The binder covers a surface of a Pseudomonas DUF1652 domain-containing protein where an exposed strand runs beside a helix bearing charged and hydrophobic side chains. All structures here are models, and the effects on binding are computed estimates that no experiment has checked.

Target sequence: MKCMSLPRACELINIYFQPLAFEAALDAPQSLHACVFDPASGERLLTVLGIHCNTSPTLHDVKRIIRTIESDLQIVMPSVRSGALPATL

Starting binder: SDFYDYPVTQTNEYSSTEKGISKVESSARAKKDGDNLEVYFDFEFYDKNGKELKKIESDEGYEYSLENLEKPDGLDQIYEDMRDAQKKALQ

Modelled complex:
């Protein structure tokens, strides 16, 4: 029901994953790609293509994207400086 | 052969993993069954050099009401189920 702008949704997700950086953009009307990187090292930790999302995401969409990114981060091996990784589940 | 490529896909790329998987490509095949859509998910796993490590076809079919799929958020469940199946395939 309540929608927000895509930039606002990305801001919320970015806050959630700090100190990691989250970036995203639409590739198609309902297909988002996202990238997570460690700003200290510049290393890209993961990329997801085909996230189901449009230009007016809801909070439910934001939570779903967060769950997707959390799941993927769980399987990424540490390759960055200590303290730059998100909390494990 | 009754199935067609359904336009639900996702690609996940990782900097490193314990199992050496660098990329997962997820896709769907679907068949209309009366008022329902029957969907099976497929996953391809690659290492950092692009070598295919394995391919898994989900052995569990998922059913979705065609009526519900026409709703504004109707694809949400398919994407959630695809991720759940992908996690299973990664184990």
């Amino acid at each position: 029901m309540k929608c927000m702008s895509l930039p606002r949704a990305c801001e919320l997700i970015n806050i959630y994953f700090q100190p990691l950086a989250f970036e995203a953009a639409l590739d198609a009307p309902q297909s988002l790609h996202a990238c997570v990187f460690d700003p200290a090292s510049g290393e890209r930790l993961l990329t997801v293509l085909g996230i189901h999302c449009n230009t007016s995401p809801t909070l439910h969409d934001v939570k779903r994207i967060i769950r997707t990114i959390e799941s993927d981060l769980q399987i990424v091996m540490p390759s960055v400086r200590s303290g730059a990784l998100p909390a494990t589940l | 052969s009754d199935f067609y490529d359904y336009p639900v896909t996702q690609t996940n790329e990782y900097s490193s993993t314990e199992k050496g998987i660098s990329k997962v490509e997820s896709s769907a095949r679907a068949k209309k069954d009366g008022d329902n859509l029957e969907v099976y998910f497929d996953f391809e796993f690659y290492d950092k050099n692009g070598k295919e490590l394995k391919k898994i076809e989900s052995d569990e079919g998922y059913e979705y009401s065609l009526e519900n799929l026409e709703k504004p958020d109707g694809l949400d469940q398919i994407y959630e189920d695809m991720r759940d199946a992908q996690k299973k395939a990664l184990q």

The binder's first strand pairs with target L45, T47 and L49, while its second helix lies against the target helix around D72. Each candidate adds mutations to the baseline, the best binder so far.

What do T9I, Y14F and S15A do to the starting binder?

Prediction: The calculation disfavors them. On the binder strand, F14 still packs against target D72, I75 and V76 but cannot hydrogen-bond to D72. In the next loop, A15 loses serine's side-chain bond to the target L45 backbone. Binder residue 9 stays peripheral, so the missing hydroxyls at 14 and 15 are plausible causes.

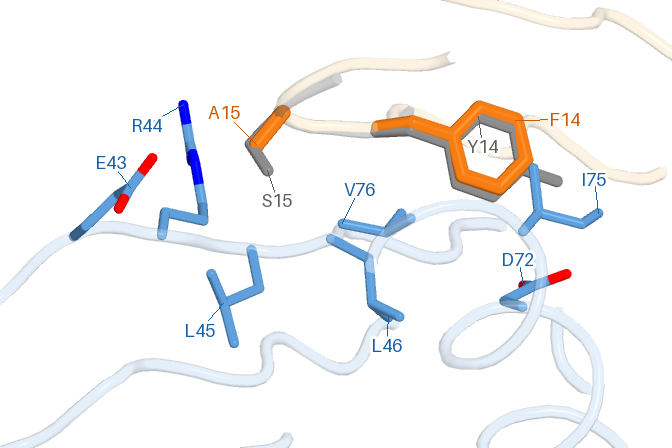
Y14F and S15A near target L45, D72, I75 and V76, with old side chains gray, new ones orange and target residues blue. Each close-up shows one of several predicted models, with close polar atoms joined by dashes; the description keeps to bonds found in a majority of the models.

How does the binder fare with N12T and D76E?

Prediction: It is expected to be a stronger binder, and becomes the baseline. Strand residue T12 packs against target D72 where asparagine hydrogen-bonded. On the binder helix, the longer E76 remains near acidic target D61 but gains a hydrogen bond to H60 and a salt bridge with R64. Either mutation could be responsible.

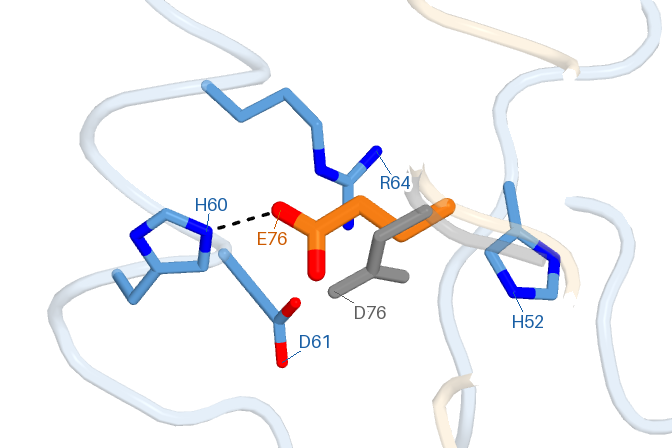
D76E near target H60, D61 and R64.

What follows from T11I and L75I?

Prediction: The calculation sees little difference, and the baseline stays. Binder I11 keeps the backbone pairing and packing with target L49, and binder I75 rests on target H52 as leucine did.

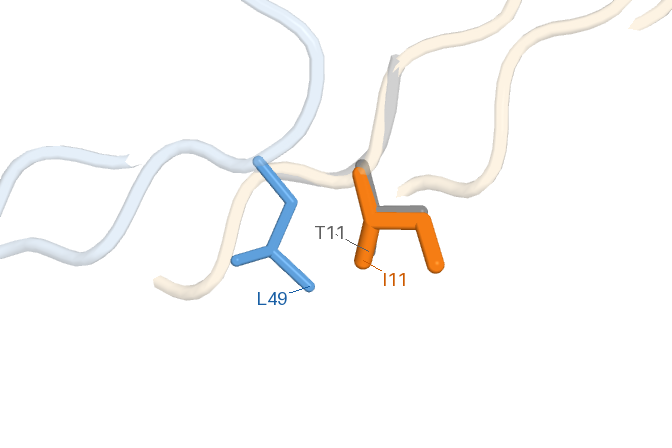
T11I beside target L49.

What is the effect of T12I with S15Y?

Prediction: This pair is predicted to weaken binding. Binder I12 adds packing on target V48, while Y15 spreads across target R44 to T47 and hydrogen-bonds to T47. These added contacts do not explain the setback.

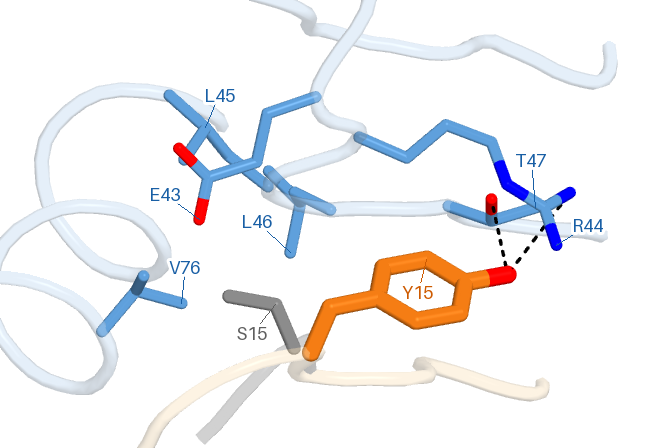
S15Y along target R44 to T47.

How do T11I, E80D and Q86R compare with the baseline?

Prediction: Expected binding is about the same, so none is kept. Binder I11 again preserves the pairing with target L49. The shorter D80 retains its salt bridge to target R67 but stops packing on R64. Binder R86 gains a salt bridge to target D72 as binder R83 loses one, perhaps an even exchange.

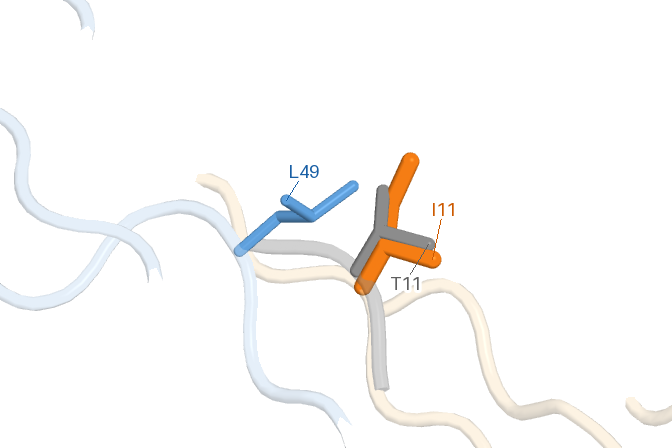
T11I next to target L49.

What happens with L75I, Q86R and K87H, all in the binder's second helix?

Prediction: The calculation favors this candidate, making it the baseline. Binder I75 still rests on target H52, and R86 again takes over the D72 salt bridge. Where lysine only grazed target S71, H87 hydrogen-bonds to S71 and D72 and packs against both and target I75. Since the other two mutations appeared in neutral candidates, this compact polar ring is the likeliest contributor, though it was not tested alone.

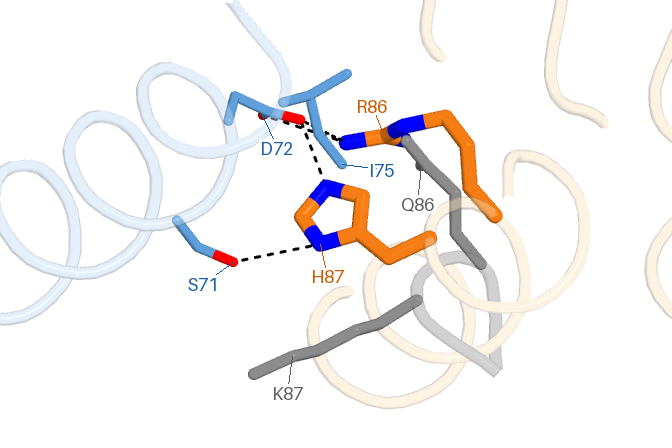
K87H and Q86R near target S71, D72 and I75.

Where do D73N and E76D lead?

Prediction: Modelled binding hardly changes, and the baseline stands. Binder loop residue N73 removes a negative charge near target D61, but D76 brings one close. D76 also keeps the salt bridge with target R64 while losing contact with H52. The effects may cancel.

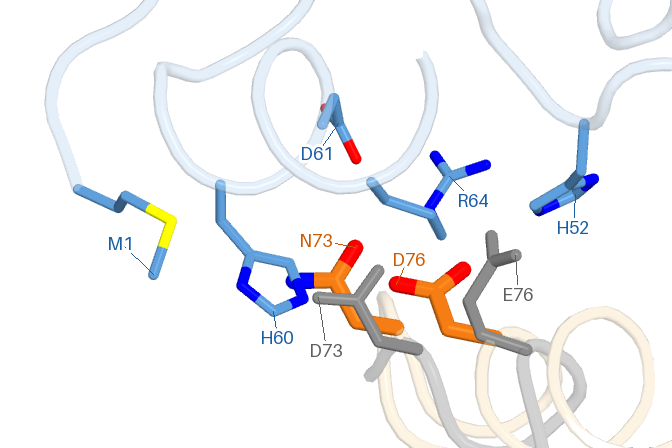
E76D and D73N near target H52, D61 and R64.

What about S15D, S16I and H87Q?

Prediction: The result is a much poorer predicted binder. Binder D15 sits close to target E43, where like charges probably repel, although neighboring I16 gains packing on target M77. Q87 trades histidine's bonds to target S71 and D72 for one to Q74. Binder Q10 also loses its hold on target G50.

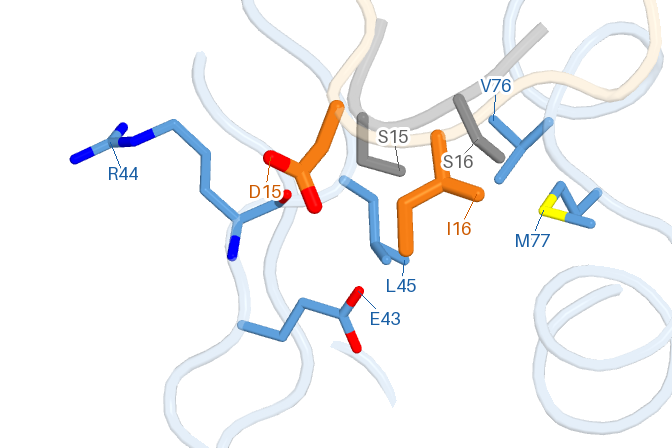
S15D and S16I near target E43, L45 and M77.

How does the loop respond to S15R and T17I?

Prediction: A weaker binder is expected. Binder R15 forms a salt bridge with target E43, and I17 packs on target I75, yet binder Q10 loses packing on G50. The new contacts look helpful and leave the result unexplained.

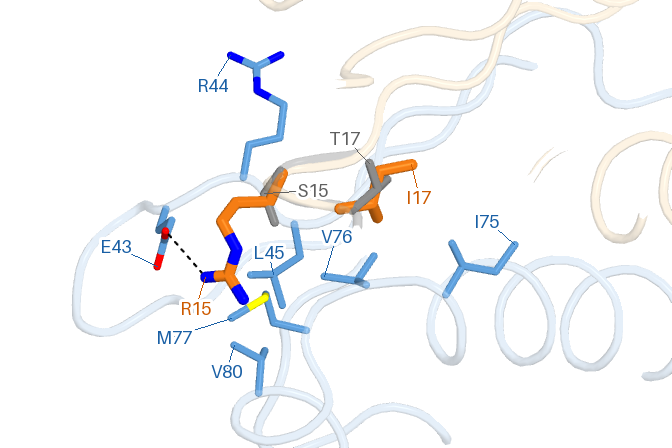
S15R and T17I near target E43, L45 and I75.

What comes of Q10W, T12K and R86N?

Prediction: They are strongly disfavored by the calculation. Bulky W10 on the binder strand gives up glutamine's packing on target V48 and its hydrogen bond to the G50 backbone. Binder K12 forms a salt bridge with target D72, but N86 loses one and has no lasting contact. The new bridge apparently cannot cover these losses.

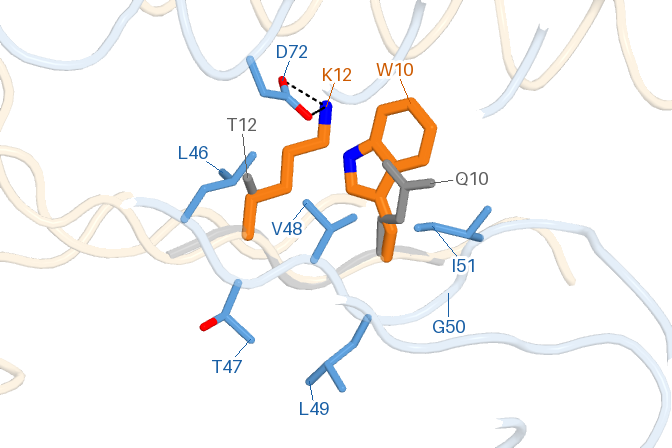
T12K and Q10W near target V48, G50 and D72.

What do T12V and Y14K bring to the strand?

Prediction: Binding is predicted to weaken. Binder V12 packs on target V48 and D72. K14 hydrogen-bonds to target Q74 and the D72 backbone, but loses tyrosine's packing on D72, I75 and V76. A slender, charged side chain probably covers this largely hydrophobic patch poorly.

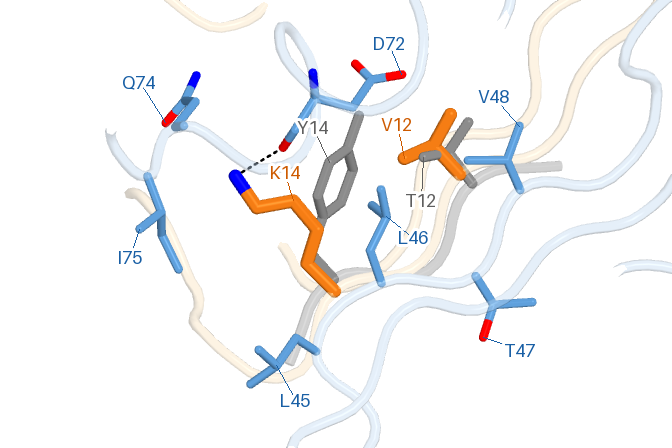
Y14K and T12V near target V48, D72, Q74 and I75.

How does Q10H perform alongside L90W?

Prediction: This candidate is expected to be a far weaker binder. Binder H10 leaves target V48 and G50 to pack on T68 and hydrogen-bond to D72. At the binder helix's end, W90 touches target I75 as leucine did. Suspicion falls on the lost G50 bond, though tryptophan's bulk may contribute.

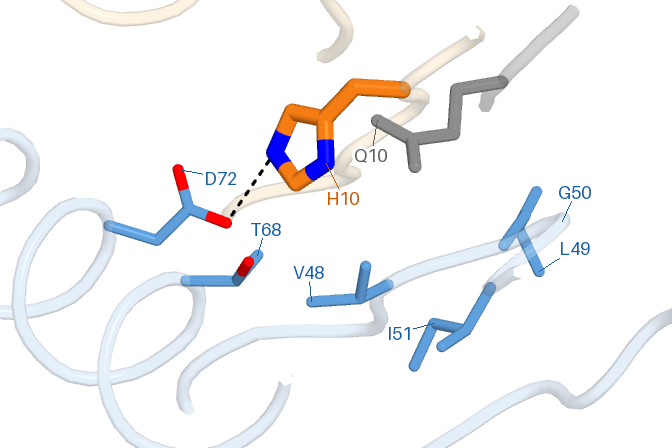
Q10H among target V48, G50, T68 and D72.

What results from T12F, S15T and E76D?

Prediction: The calculation disfavors the combination. Binder F12 packs on target V48, T68 and D72, T15 hydrogen-bonds to E43, and D76 again loses H52. Binder R83 and H87 lose hydrogen bonds to target T68 and S71, perhaps because the ring at 12 crowds the neighboring helix.

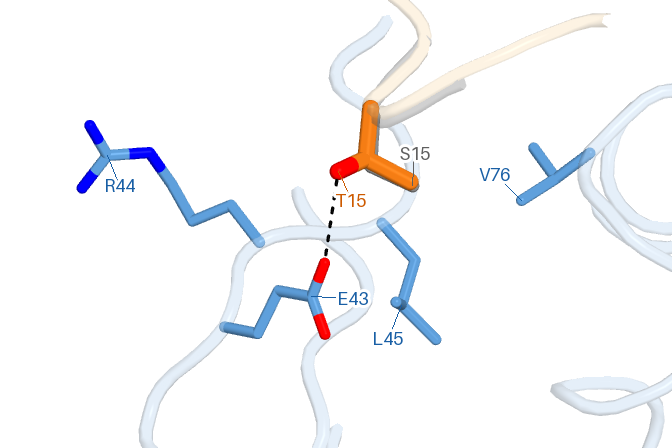
S15T near target E43 and L45.

What changes with T12Y and H87F?

Prediction: They make a poorer predicted binder. Binder Y12 packs on target V48 and D72. F87 keeps a ring against target S71, but lacks histidine's hydrogen-bonding nitrogens and loses contact with D72 and I75. A purely hydrophobic ring may suit this partly polar site less well.

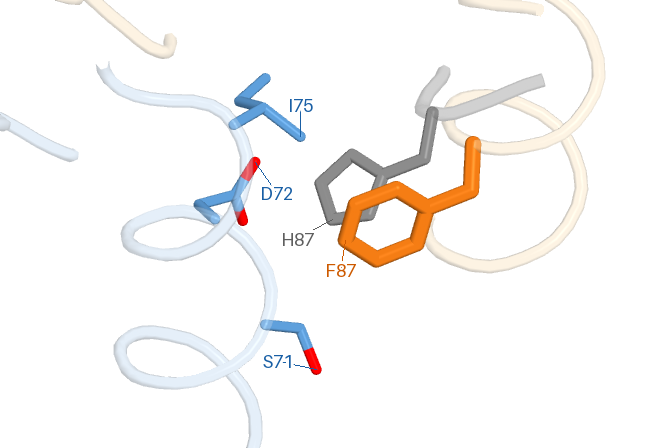
H87F near target S71, D72 and I75.

How does the helix respond to E76G and R83P?

Prediction: The candidate is computed to bind about as well as the baseline, which stays. Binder G76 gives up the bonds to target H52 and R64. P83 still packs on target T68, with a backbone bond to S71 replacing arginine's bond to T68, while binder H87 loses its hydrogen bonds. Both new residues usually destabilize helices, and the contacts do not explain this tolerance.

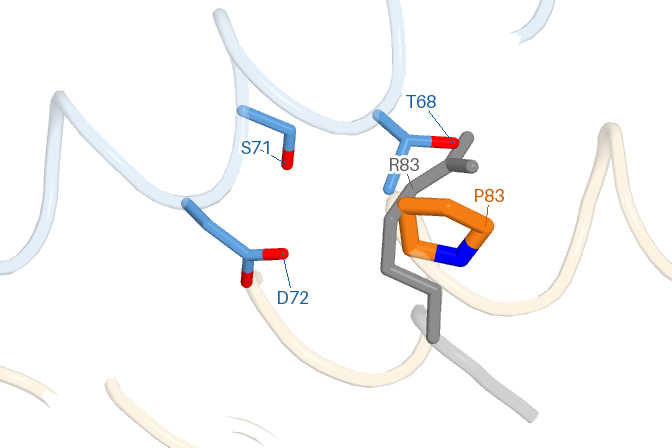
R83P near target T68 and S71.

What is the outcome of E13L, Y79S and H87Q?

Prediction: The trio is expected to give a weaker binder. Strand residue L13 adds packing on target T47, and Q87 this time preserves the bonds to S71 and D72. However, the small S79 on the binder helix scarcely reaches target H52, where tyrosine packed. That gap may matter, as may binder Q10's lost bond to G50.

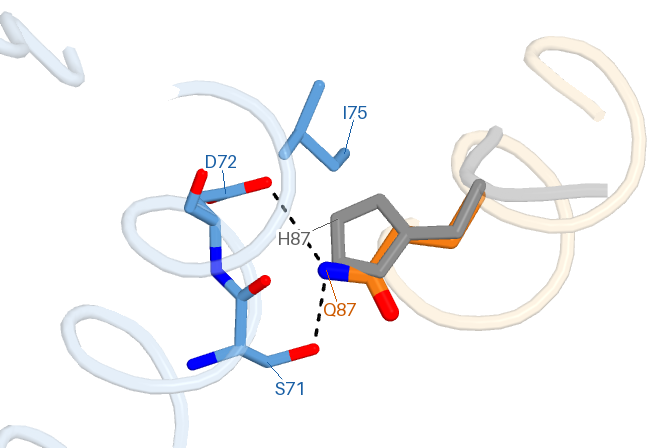
H87Q beside target S71, D72 and I75.

Where do Q10I, Y14W and S15M leave the binder?

Prediction: They are predicted to weaken binding greatly. Binder I10 has no polar side chain to bond with the target G50 backbone. W14 covers tyrosine's patch but hydrogen-bonds to the backbone of target D72, and M15 adds packing on E43. The mutations cannot be separated, but every replacement of Q10 has accompanied a large predicted loss.

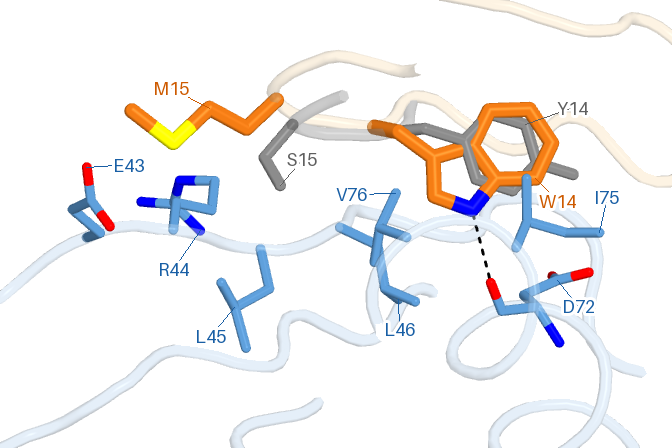
Y14W and S15M near target E43, L45, D72 and V76.

What do E13I and E76N do together?

Prediction: This is a better predicted binder and becomes the baseline. Binder I13 keeps the backbone pairing with target T47 and adds side-chain packing, and its branched shape generally suits strands. Neutral N76 still packs on target R64, without the salt bridge or the H52 contacts. Better strand packing or less charge near target D61 could explain the gain.

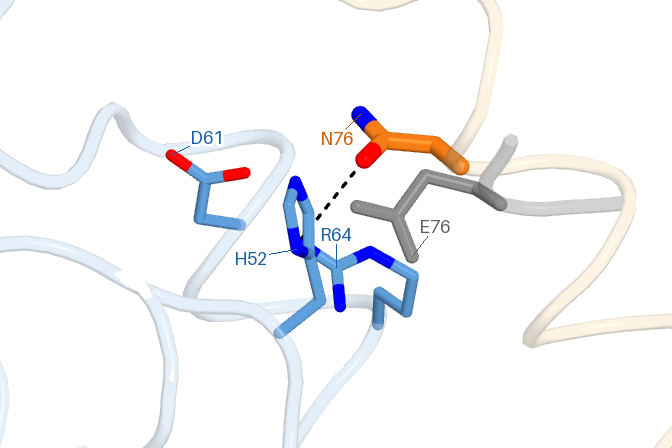
E76N near target H52, D61 and R64.

The best design overall carries N12T, E13I, L75I, D76N, Q86R and K87H. It is expected to be a much stronger binder than the start, and its interface is modelled with confidence.

Final binder: SDFYDYPVTQTTIYSSTEKGISKVESSARAKKDGDNLEVYFDFEFYDKNGKELKKIESDEGYEYSLENLEKPDGINQIYEDMRDARHKALQ

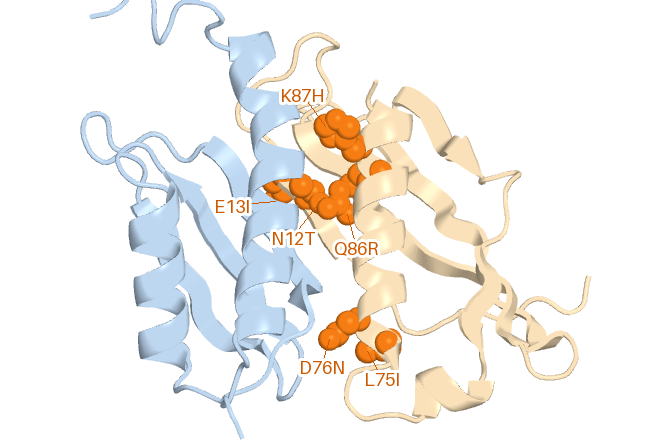
The final complex, with the target pale blue, the binder pale orange and side chains that differ from the start as orange spheres.

For this target, the predictions favor a binder strand paired with target L45, T47 and L49. Along it, they prefer glutamine at 10 to bond with the G50 backbone, a small threonine at 12, isoleucine at 13 against T47, tyrosine at 14 to bond with D72 and cover the hydrophobic patch, and serine at 15.

On the binder helix, they favor isoleucine or leucine at 75 and tyrosine at 79 against target H52, arginine at 86 facing D72, and histidine at 87 beside S71 and target I75. Binder position 76 needs no salt bridge, and 11 accepts threonine or isoleucine.

Although mutations were always combined, the predictions argue against replacing binder Q10, Y14, S15 or H87, placing bulky or more hydrophobic residues at 12, and putting an acid beside target E43.